Changes to an antibody Fv against a SirA family protein

The target, a SirA family protein from Alphaproteobacteria: MAPDEEQFLDATSLKCPLPVLKAKKTLKMMQEGKTLRVISTDPGSVRDFTHFCETTGNKLIEAVEGDGIFTFRICKGVGV

The starting Fv, numbered sequentially along each chain: VH: QVQLQQPGAELVKPGTSMKLSCKASGYDFTNINRHWVKQRPGQGLEWIGMIIFIVGKAKYNENFKSKATLTVDKSSSTAYMQFSSLTSEDSAVYYCVRLVGPLLHDPKYKWYWGQGTTLTVSS VL: DIVLTQSPASLAVSLGQRATISCRASESVEYGGYDRLHWYQQKPGQPPKLLIFRASILLSGIPVRFSGSGSRTDFTLTINPVEADDVATYYCHQAQIFLSTFGSGTKLEIK

Modelled complex:
């Protein structure tokens, strides 16, 4: 178990586009291949994170929901 | 696969406080919430509250706000429910539950109930 | 607070026939494009078992004779055909980040 190798962003108080904008800022400072976990309660974040990862080359490796709580795991892309 | 581990039974005296545990096995990305549910013998299901595991934020059924406190220990993947001052009305089975569904391309749904802790409050 | 009203409270159905269980919510259970209404089966001495996720999605391993329908406030669990193994109590359940409630349950028996 290595939880301190994964960065975490609590975006549960934020509405779109803020969750993605904060994730983008965090990923910019991260090493290639490291993962960011984001938690959100705004359903718009599903589309935003899907689009963000598709257009930036960061990999959306997991996305799940627990009754209105959305969790994303994003891997920092190579050369990004 | 994820399993939720709860003690099978607890016998306690009225007026005491008690902490029930719910441990998820292994590392689990989908470990984002824990619901707690009460069921008295022969009765229906009552939602007590939930906690967002990774951030430790809890929400409660109004009827249980003065009775129960929900916490988590992230390092052990364990959720806890603390009772204040137990009475015979608290005798019930208590379930912990994880409700998670995939958002992307995975048709599988992962819904896990613990086996429940049978709490008996008896003088 | 969303109240879930199940009807009937008990239901007796002949083997091979259709059972229909209703769940009505006092407010819409829709959030983020999904109706957050789930159906459970519970047999004595066991934890509840999830059958239907988000109104209509049948979980893997659950027989296709179970189905869910409805939207927003009105939901139905259908069992067709009813088999002896289906004797149980059925609950509807809504769960959102700030609210979760259960229906009062419907006991299904074979007549």
């Amino acid at each position: 178990m290595a939880p301190d190798e994964e960065q975490f962003l609590d975006a549960t108080s934020l509405k779109c586009p803020l969750p993605v904008l904060k994730a983008k800022k965090t990923l910019k400072m991260m090493q290639e291949g490291k993962t960011l976990r984001v938690i959100s309660t705004d359903p718009g974040s599903v589309r935003d994170f899907t689009h963000f990862c598709e257009t930036t080359g960061n990999k959306l490796i997991e996305a799940v929901e627990g009754d209105g709580i959305f969790t994303f795991r994003i891997c920092k892309g190579v050369g990004v | 696969q994820v399993q939720l581990q709860q003690p099978g039974a607890e016998l306690v005296k009225p007026g005491t406080s008690m902490k029930l545990s719910c441990k998820a096995s292994g590392y689990d990305f989908t470990n984002i919430n824990r619901h707690w549910v009460k069921q008295r013998p022969g009765q229906g299901l009552e939602w007590i509250g939930m906690i967002i595991f990774i951030v430790g934020k809890a929400k409660y059924n109004e009827n249980f706000k003065s009775k129960a406190t929900l916490t988590v220990d992230k390092s052990s993947s364990t959720a806890y429910m603390q009772f204040s001052s137990l009475t015979s009305e608290d005798s019930a089975v208590y379930y912990c539950v994880r409700l998670v569904g995939p958002l992307l391309h995975d048709p599988k749904y992962k819904w896990y109930w613990g086996q429940g802790t049978t709490l008996t409050v008896s003088s | 607070d969303i109240v879930l009203t199940q009807s009937p409270a008990s239901l007796a159905v002949s083997l091979g026939q259709r059972a229909t269980i209703s769940c009505r919510a006092s407010e819409s259970v829709e959030y983020g494009g999904y109706d957050r209404l789930h159906w459970y089966q519970q047999k004595p001495g066991q934890p509840p078992k999830l059958l239907i996720f988000r109104a209509s999605i049948l979980l893997s391993g659950i027989p296709v004779r179970f189905s869910g329908s409805g939207s927003r406030t009105d939901f139905t669990l259908t069992i067709n055909p009813v088999e002896a193994d289906d004797v149980a109590t059925y609950y509807c359940h809504q769960a959102q980040i700030f609210l979760s409630t259960f229906g009062s349950g419907t006991k299904l028996e074979i007549k």

All structures and effects here come from computation, not experiment.

Would a variant with VH leucine 99 to asparagine, VH glycine 101 to valine, VL tyrosine 31 to phenylalanine and VL phenylalanine 98 to glutamine outcompete the starting design? VH Leu99 touches target Asp67, VH Gly101 pairs backbones with target Glu65, VL Tyr31 contacts target Thr41 and Pro43, and VL Phe98 has no steady partner. Yes, it is predicted to, and it becomes the parent sequence. VH Asn99 hydrogen-bonds to target Asp67, and VL Gln98 to the backbone of target Gly68. VL Phe31 trades its hydrogen bond to target Thr41 for packing against Gly68 and Phe70, while VH Val101 keeps the backbone pairing. Better polar matching may help, though no single change can be credited.

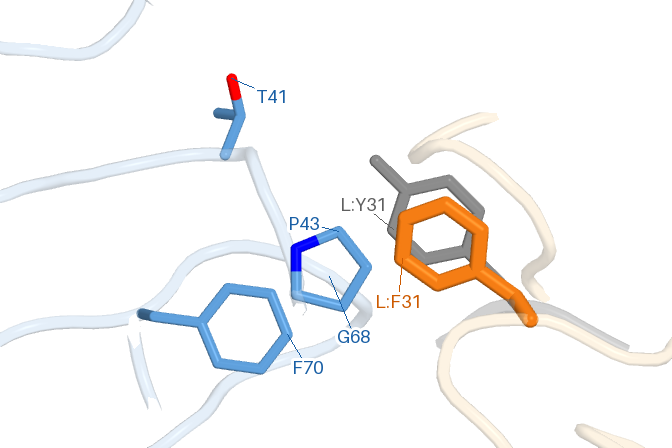
VL tyrosine 31 (gray) to phenylalanine (orange), with target Thr41, Pro43, Gly68 and Phe70 (blue). Here and below, any dashes link polar atoms that lie close in one sampled model; the text goes by what most predictions agree on, which may be fewer bonds.

What verdict would you give VL isoleucine 97 to glycine, where the isoleucine now has no steady target contact? Favourable; predicted binding goes up, and the change is kept. The glycine only grazes target Asp67 and Gly68, but neighbouring VL Gln98 gains contact with target Thr41. Removing the side chain probably lets this loop settle against the target.

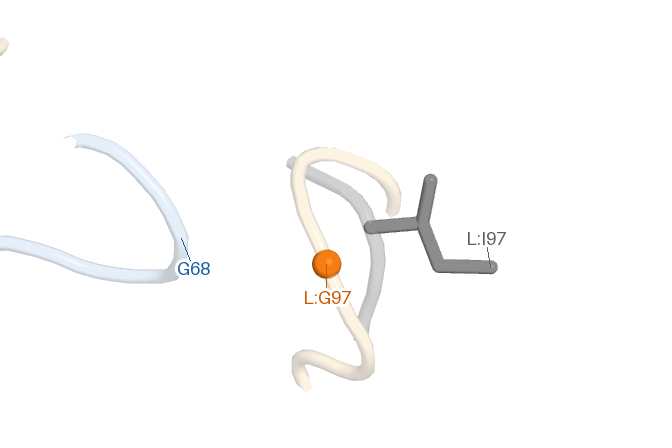
VL isoleucine 97 to glycine, with target Gly68.

Is binding preserved, improved or reduced following VH isoleucine 32 to valine, VH lysine 57 to arginine, VL glycine 97 to proline and VL glutamine 98 to phenylalanine? In order, the old residues meet the target at Val64 through Gly66 plus Thr71; Asp10 and Thr12; Asp67 and Gly68, faintly; and Thr41 and Ile69. Predicted binding is reduced. VH Val32 retains only target Thr71, VH Arg57 and VL Phe98 keep the same partners, and VL Pro97 meets target Thr41 and Gly68. VH Phe29 and His35 also lose contacts, suggesting a shifted fit.

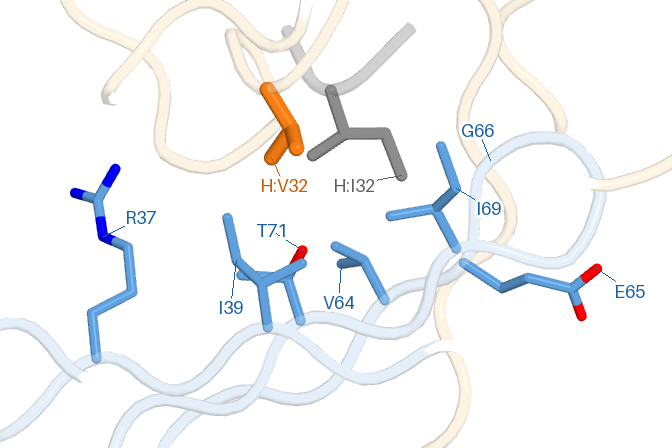
VH isoleucine 32 to valine, with target Val64, Glu65, Gly66 and Thr71.

Does pairing VH isoleucine 32 to valine with VH asparagine 99 to leucine make the Fv bind less well? The isoleucine lies against target Val64 through Gly66 and Thr71, and the asparagine hydrogen-bonds to target Asp67. Yes, it is predicted to bind less well. VH Val32 moves to target Ile69, and VH Leu99 touches target Asp67 without bonding. A hydrocarbon is probably a poor partner for that carboxylate.

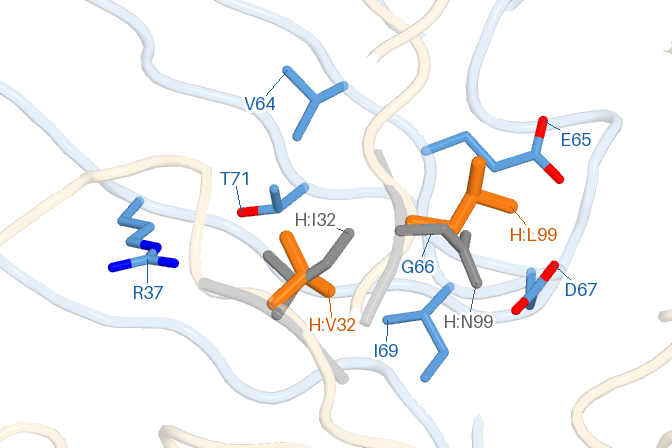
VH isoleucine 32 to valine and asparagine 99 to leucine, with target Gly66, Asp67, Ile69 and Thr71.

Is a variant with VH phenylalanine 29 to leucine and VH leucine 104 to isoleucine worse at binding? The ring spans target Arg37, Glu62 through Val64 and Thr71 through Arg73, while VH Leu104 touches target Leu60, Glu62 and Ala63. Yes, it is modelled as worse. VH Ile104 keeps those partners, but VH Leu29 retains only a backbone hydrogen bond to target Arg37. Losing the broad aromatic packing is the likely cost.

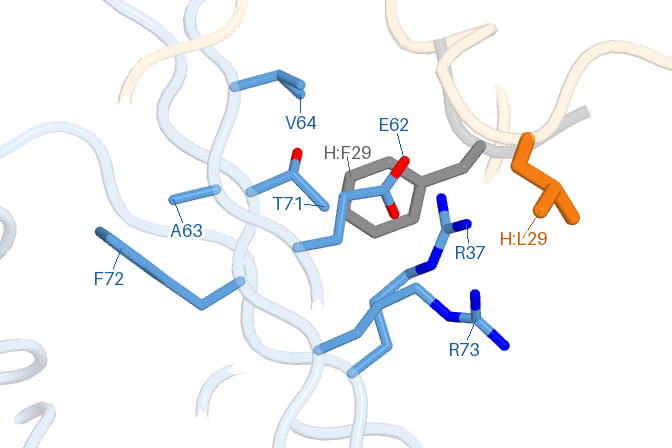
VH phenylalanine 29 to leucine, with target Arg37, Glu62, Val64 and Arg73.

Would VH isoleucine 54 to valine with VH leucine 103 to tyrosine outcompete the parent sequence? The isoleucine touches target Phe8 and Arg37, and the leucine runs along target Ala63 through Glu65. No, it is expected to lose. VH Val54 meets target Phe8 and Ile39, while VH Tyr103 adds target Val46, Phe70 and a hydrogen bond to Glu65. These richer contacts do not explain the loss.

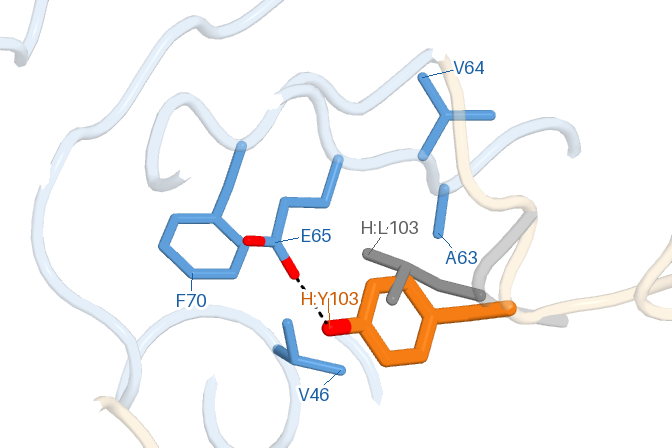
VH leucine 103 to tyrosine, with target Val46, Ala63, Glu65 and Phe70.

What verdict would you give VH asparagine 99 to leucine with VL glycine 97 to proline? The asparagine bonds to target Asp67, and the glycine brushes target Asp67 and Gly68. Unfavourable; computed binding goes down. The proline makes equally faint contact, the leucine forfeits the hydrogen bonds, and VL Ala95 leaves target Asp67. Both lost bonding and a stiffer loop could contribute.

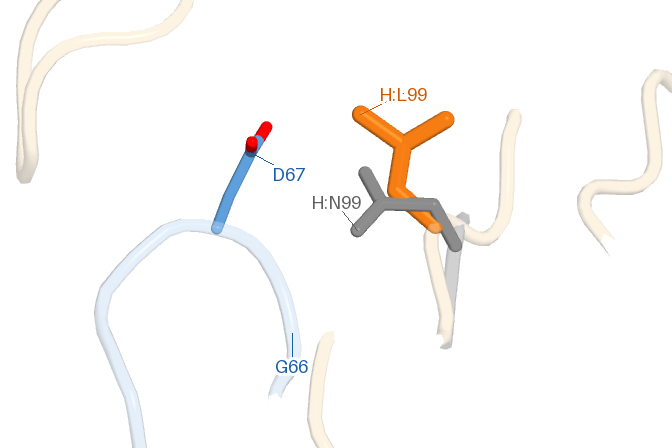
VH asparagine 99 to leucine, with target Gly66 and Asp67.

Is binding preserved, improved or reduced following VH isoleucine 32 to valine and VH proline 102 to threonine? The isoleucine contacts target Val64 through Gly66 and Thr71, while the proline hardly reaches target Ala63 and Val64. Predicted binding is improved, and both changes join the parent sequence. VH Val32 rests on target Ile69, VH Thr102 on target Val64, and VH Val100 gains target Glu65. Since the valine also appeared in losing trials, replacing the rigid proline may be what helps, but neither change is tested alone.

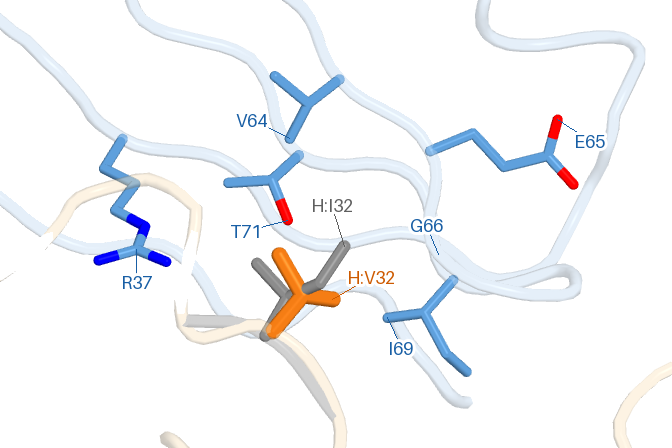
VH isoleucine 32 to valine, with target Val64, Gly66, Ile69 and Thr71.

Does a variant with VH arginine 34 to methionine and VH valine 100 to glutamate bind less well? The arginine has no lasting target contact, and the valine covers target Val64 and Glu65. Yes, less well, by prediction. VH Met34 also lacks a partner, VH Glu100 only skims the surface, and VH Tyr27 and Phe29 lose contacts. A carboxylate probably suits this partly nonpolar, partly acidic patch poorly.

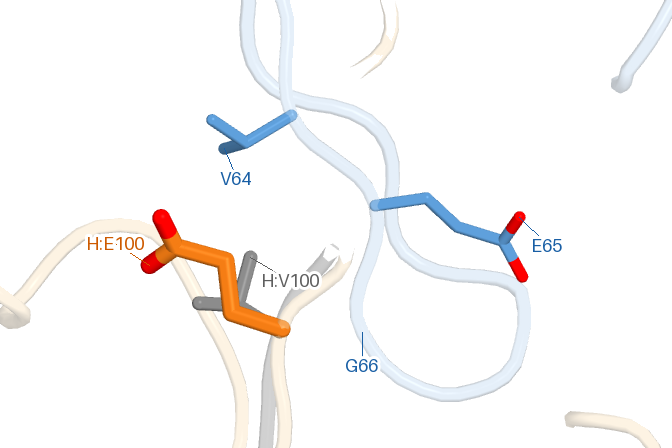
VH valine 100 to glutamate, with target Val64, Glu65 and Gly66.

Is the Fv worse at binding with VH valine 55 to threonine and VL leucine 59 to glutamine? The valine touches target Phe8 and Asp10, while the leucine has no steady partner. Yes, it is computed to be worse. VH Thr55 keeps only target Phe8, and VL Gln59 gains nothing. Threonine resembles valine in shape, so its added polarity may be the drawback.

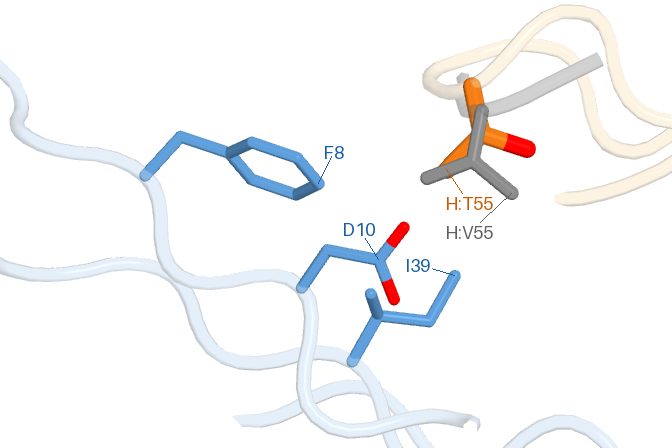
VH valine 55 to threonine, with target Phe8, Asp10 and Ile39.

Would VH phenylalanine 29 to tyrosine, VH asparagine 99 to histidine, VH valine 101 to phenylalanine and VL phenylalanine 31 to tryptophan together outcompete the parent sequence? In order, the old residues meet the target's broad patch around Val64 and Thr71; Asp67; the Glu65 backbone; and Pro43 and Phe70. No, the variant is predicted to lose. VH Tyr29 retains only target Glu62, whereas the other replacements keep their partners. The added hydroxyl may not fit where the plain ring sits.

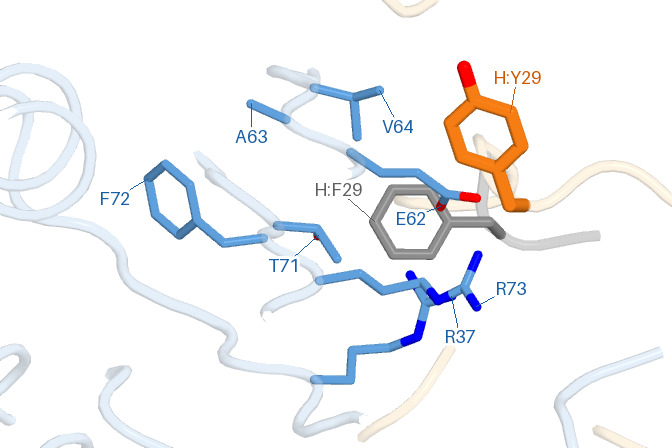
VH phenylalanine 29 to tyrosine, with target Arg37, Glu62, Val64 and Thr71.

What verdict would you give VH leucine 104 to tyrosine with VL glutamine 98 to serine? The leucine contacts target Leu60, Glu62 and Ala63, and the glutamine target Thr41 and Ile69. Strongly unfavourable; predicted binding drops a long way. VH Tyr104 hydrogen-bonds to the target backbone at Ile61 and Ala63 but leaves Leu60, and VL Ser98 holds no steady contact. The new bonds apparently cannot repay the lost packing.

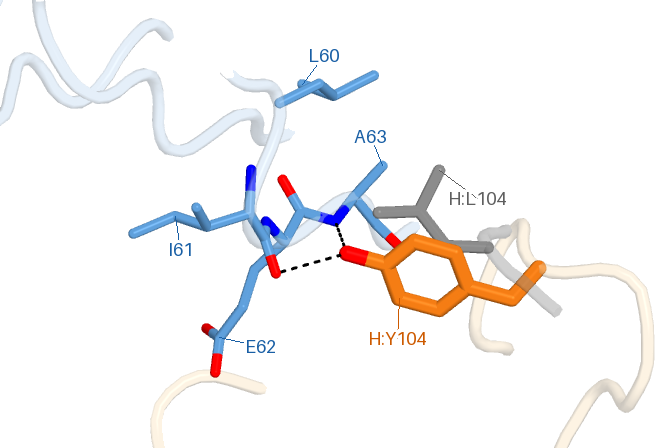
VH leucine 104 to tyrosine, with target Leu60, Ile61, Glu62 and Ala63.

Is binding preserved, improved or reduced following VH valine 100 to asparagine, where the valine rests on target Val64 and Glu65? Modelled binding is reduced. The asparagine keeps only target Val64, and VH Val32 loses target Ile69. This lone change, like the glutamate trial, suggests that the position prefers a nonpolar side chain.

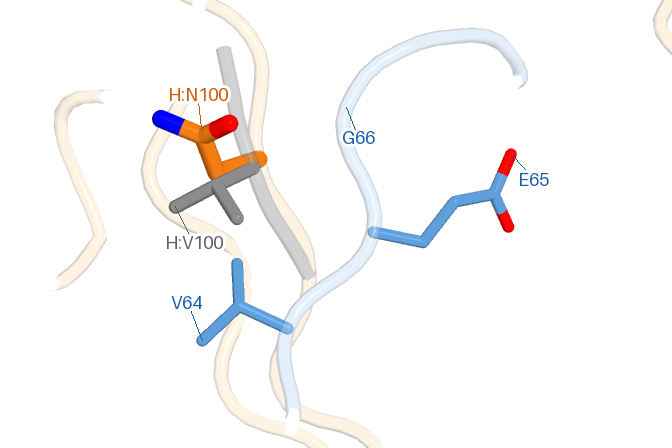
VH valine 100 to asparagine, with target Val64, Glu65 and Gly66.

Does a variant with VH valine 55 to threonine, VH asparagine 99 to leucine, VL leucine 59 to glutamine and VL glutamine 98 to phenylalanine bind less well? In order, the old residues meet target Phe8 and Asp10; Asp67; nothing steadily; and Thr41 and Ile69. Yes, it is predicted to bind far less well. The VL contacts are unchanged, but VH Thr55 scarcely reaches the target and VH Leu99 loses the hydrogen bond. Weakening separate patches at once may explain the large drop.

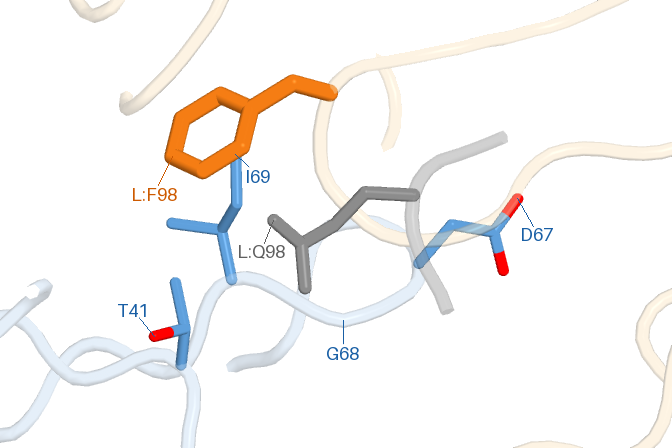
VL glutamine 98 to phenylalanine, with target Thr41, Asp67, Gly68 and Ile69.

Is binding worse after VH tyrosine 109 to phenylalanine, at a position with no steady target contact? No, predicted binding is comparable, and the parent sequence stays as it is. The phenylalanine finds no partner either, so the hydroxyl seems to matter little.

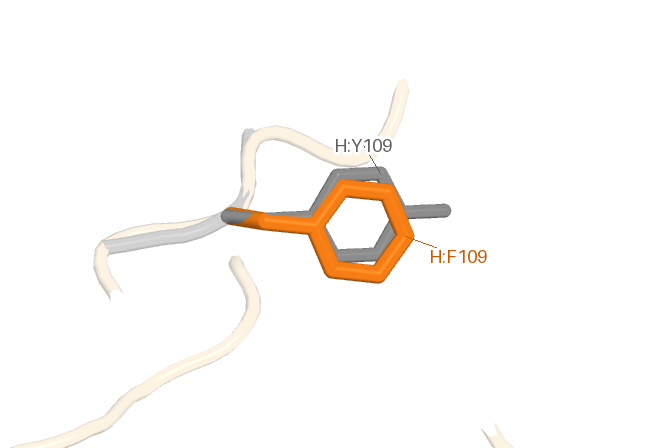
VH tyrosine 109 to phenylalanine, with no target residue near enough to draw.

Would VH isoleucine 52 to phenylalanine with VL glycine 32 to arginine outcompete the parent sequence? The isoleucine sits against target Ile69, and the glycine grazes target Pro43. No, it is expected to lose by a wide margin. Both larger residues touch those same partners, but VH Val32, Asn33 and His35 lose their hold on target Ile69, Gly66 and Asp67. The extra bulk may push this target loop out of place.

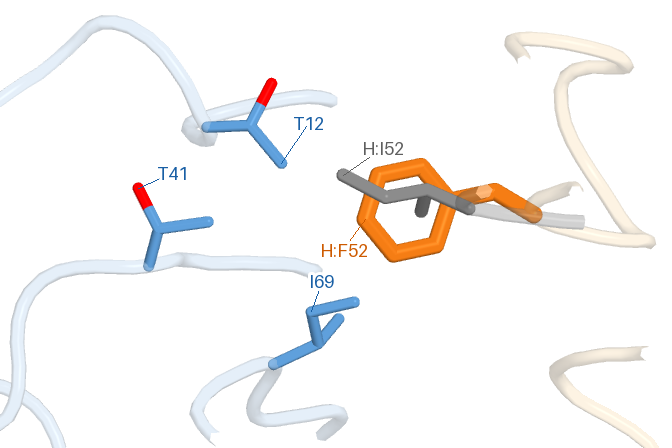
VH isoleucine 52 to phenylalanine, with target Thr12, Thr41 and Ile69.

What verdict would you give asparagine 33 to proline, asparagine 99 to leucine, valine 100 to lysine and tryptophan 111 to leucine, all in VH? The asparagines hydrogen-bond to target Gly66 and Asp67, the valine covers target Val64 and Glu65, and the tryptophan brushes target Asp67. Unfavourable; predicted binding goes down. VH Pro33 lies against target Gly66 and Ile69, VH Lys100 keeps only target Val64, and the leucines make little or no contact. Losing both hydrogen bonds is a plausible cause.

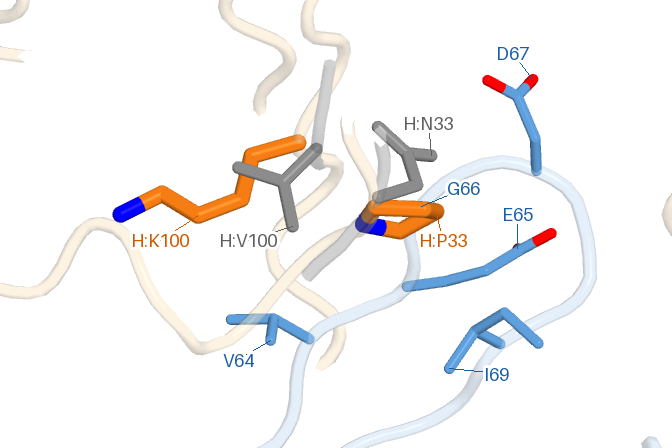
VH valine 100 to lysine and asparagine 33 to proline, with target Val64 through Asp67 and Ile69.

The best design comes from the eighth trial and is predicted to bind far better than the start. It carries VH Val32, Asn99, Val101 and Thr102, and VL Phe31, Gly97 and Gln98: VH: QVQLQQPGAELVKPGTSMKLSCKASGYDFTNVNRHWVKQRPGQGLEWIGMIIFIVGKAKYNENFKSKATLTVDKSSSTAYMQFSSLTSEDSAVYYCVRNVVTLLHDPKYKWYWGQGTTLTVSS VL: DIVLTQSPASLAVSLGQRATISCRASESVEFGGYDRLHWYQQKPGQPPKLLIFRASILLSGIPVRFSGSGSRTDFTLTINPVEADDVATYYCHQAQGQLSTFGSGTKLEIK

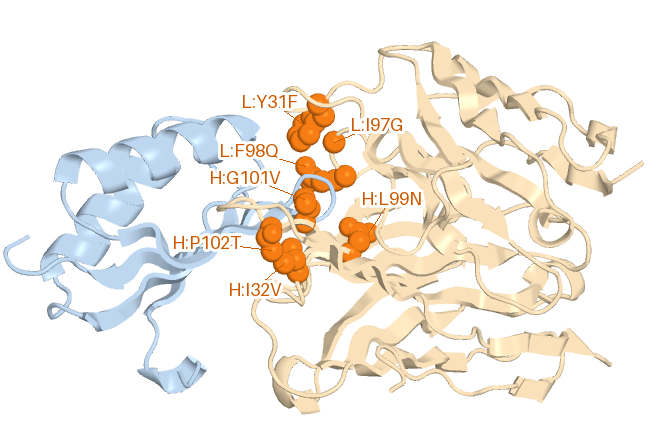
The final complex, with the target pale blue, the binder pale orange and side chains that differ from the start as orange spheres.

What does this target want from a binder? The predictions favour a close fit along its strand and loop from Leu60 to Arg73. That means a plain aromatic ring at VH 29, aliphatic side chains at VH 100, 103 and 104, and backbone pairing from VH 101 and 103 to target Glu65 and Ala63. They favour hydrogen-bonding VH Asn33, His35 and Asn99 at target Gly66 and Asp67, with glycine at VL 97 and glutamine at VL 98 nearby. Around this core, the best model places nonpolar VH Ile54 and Val55 on target Phe8, and VL Phe31 on target Pro43 and Phe70. Salt bridges join VH Lys57 to target Asp10, and VL Arg36 and Arg54 to target Glu65.

The predictions disfavour polar residues at VH 100. On the weaker evidence of combined changes, they also argue against leucine at VH 99, leucine or tyrosine at VH 29, threonine at VH 55, proline at VL 97, and extra bulk at VH 52 or VL 32.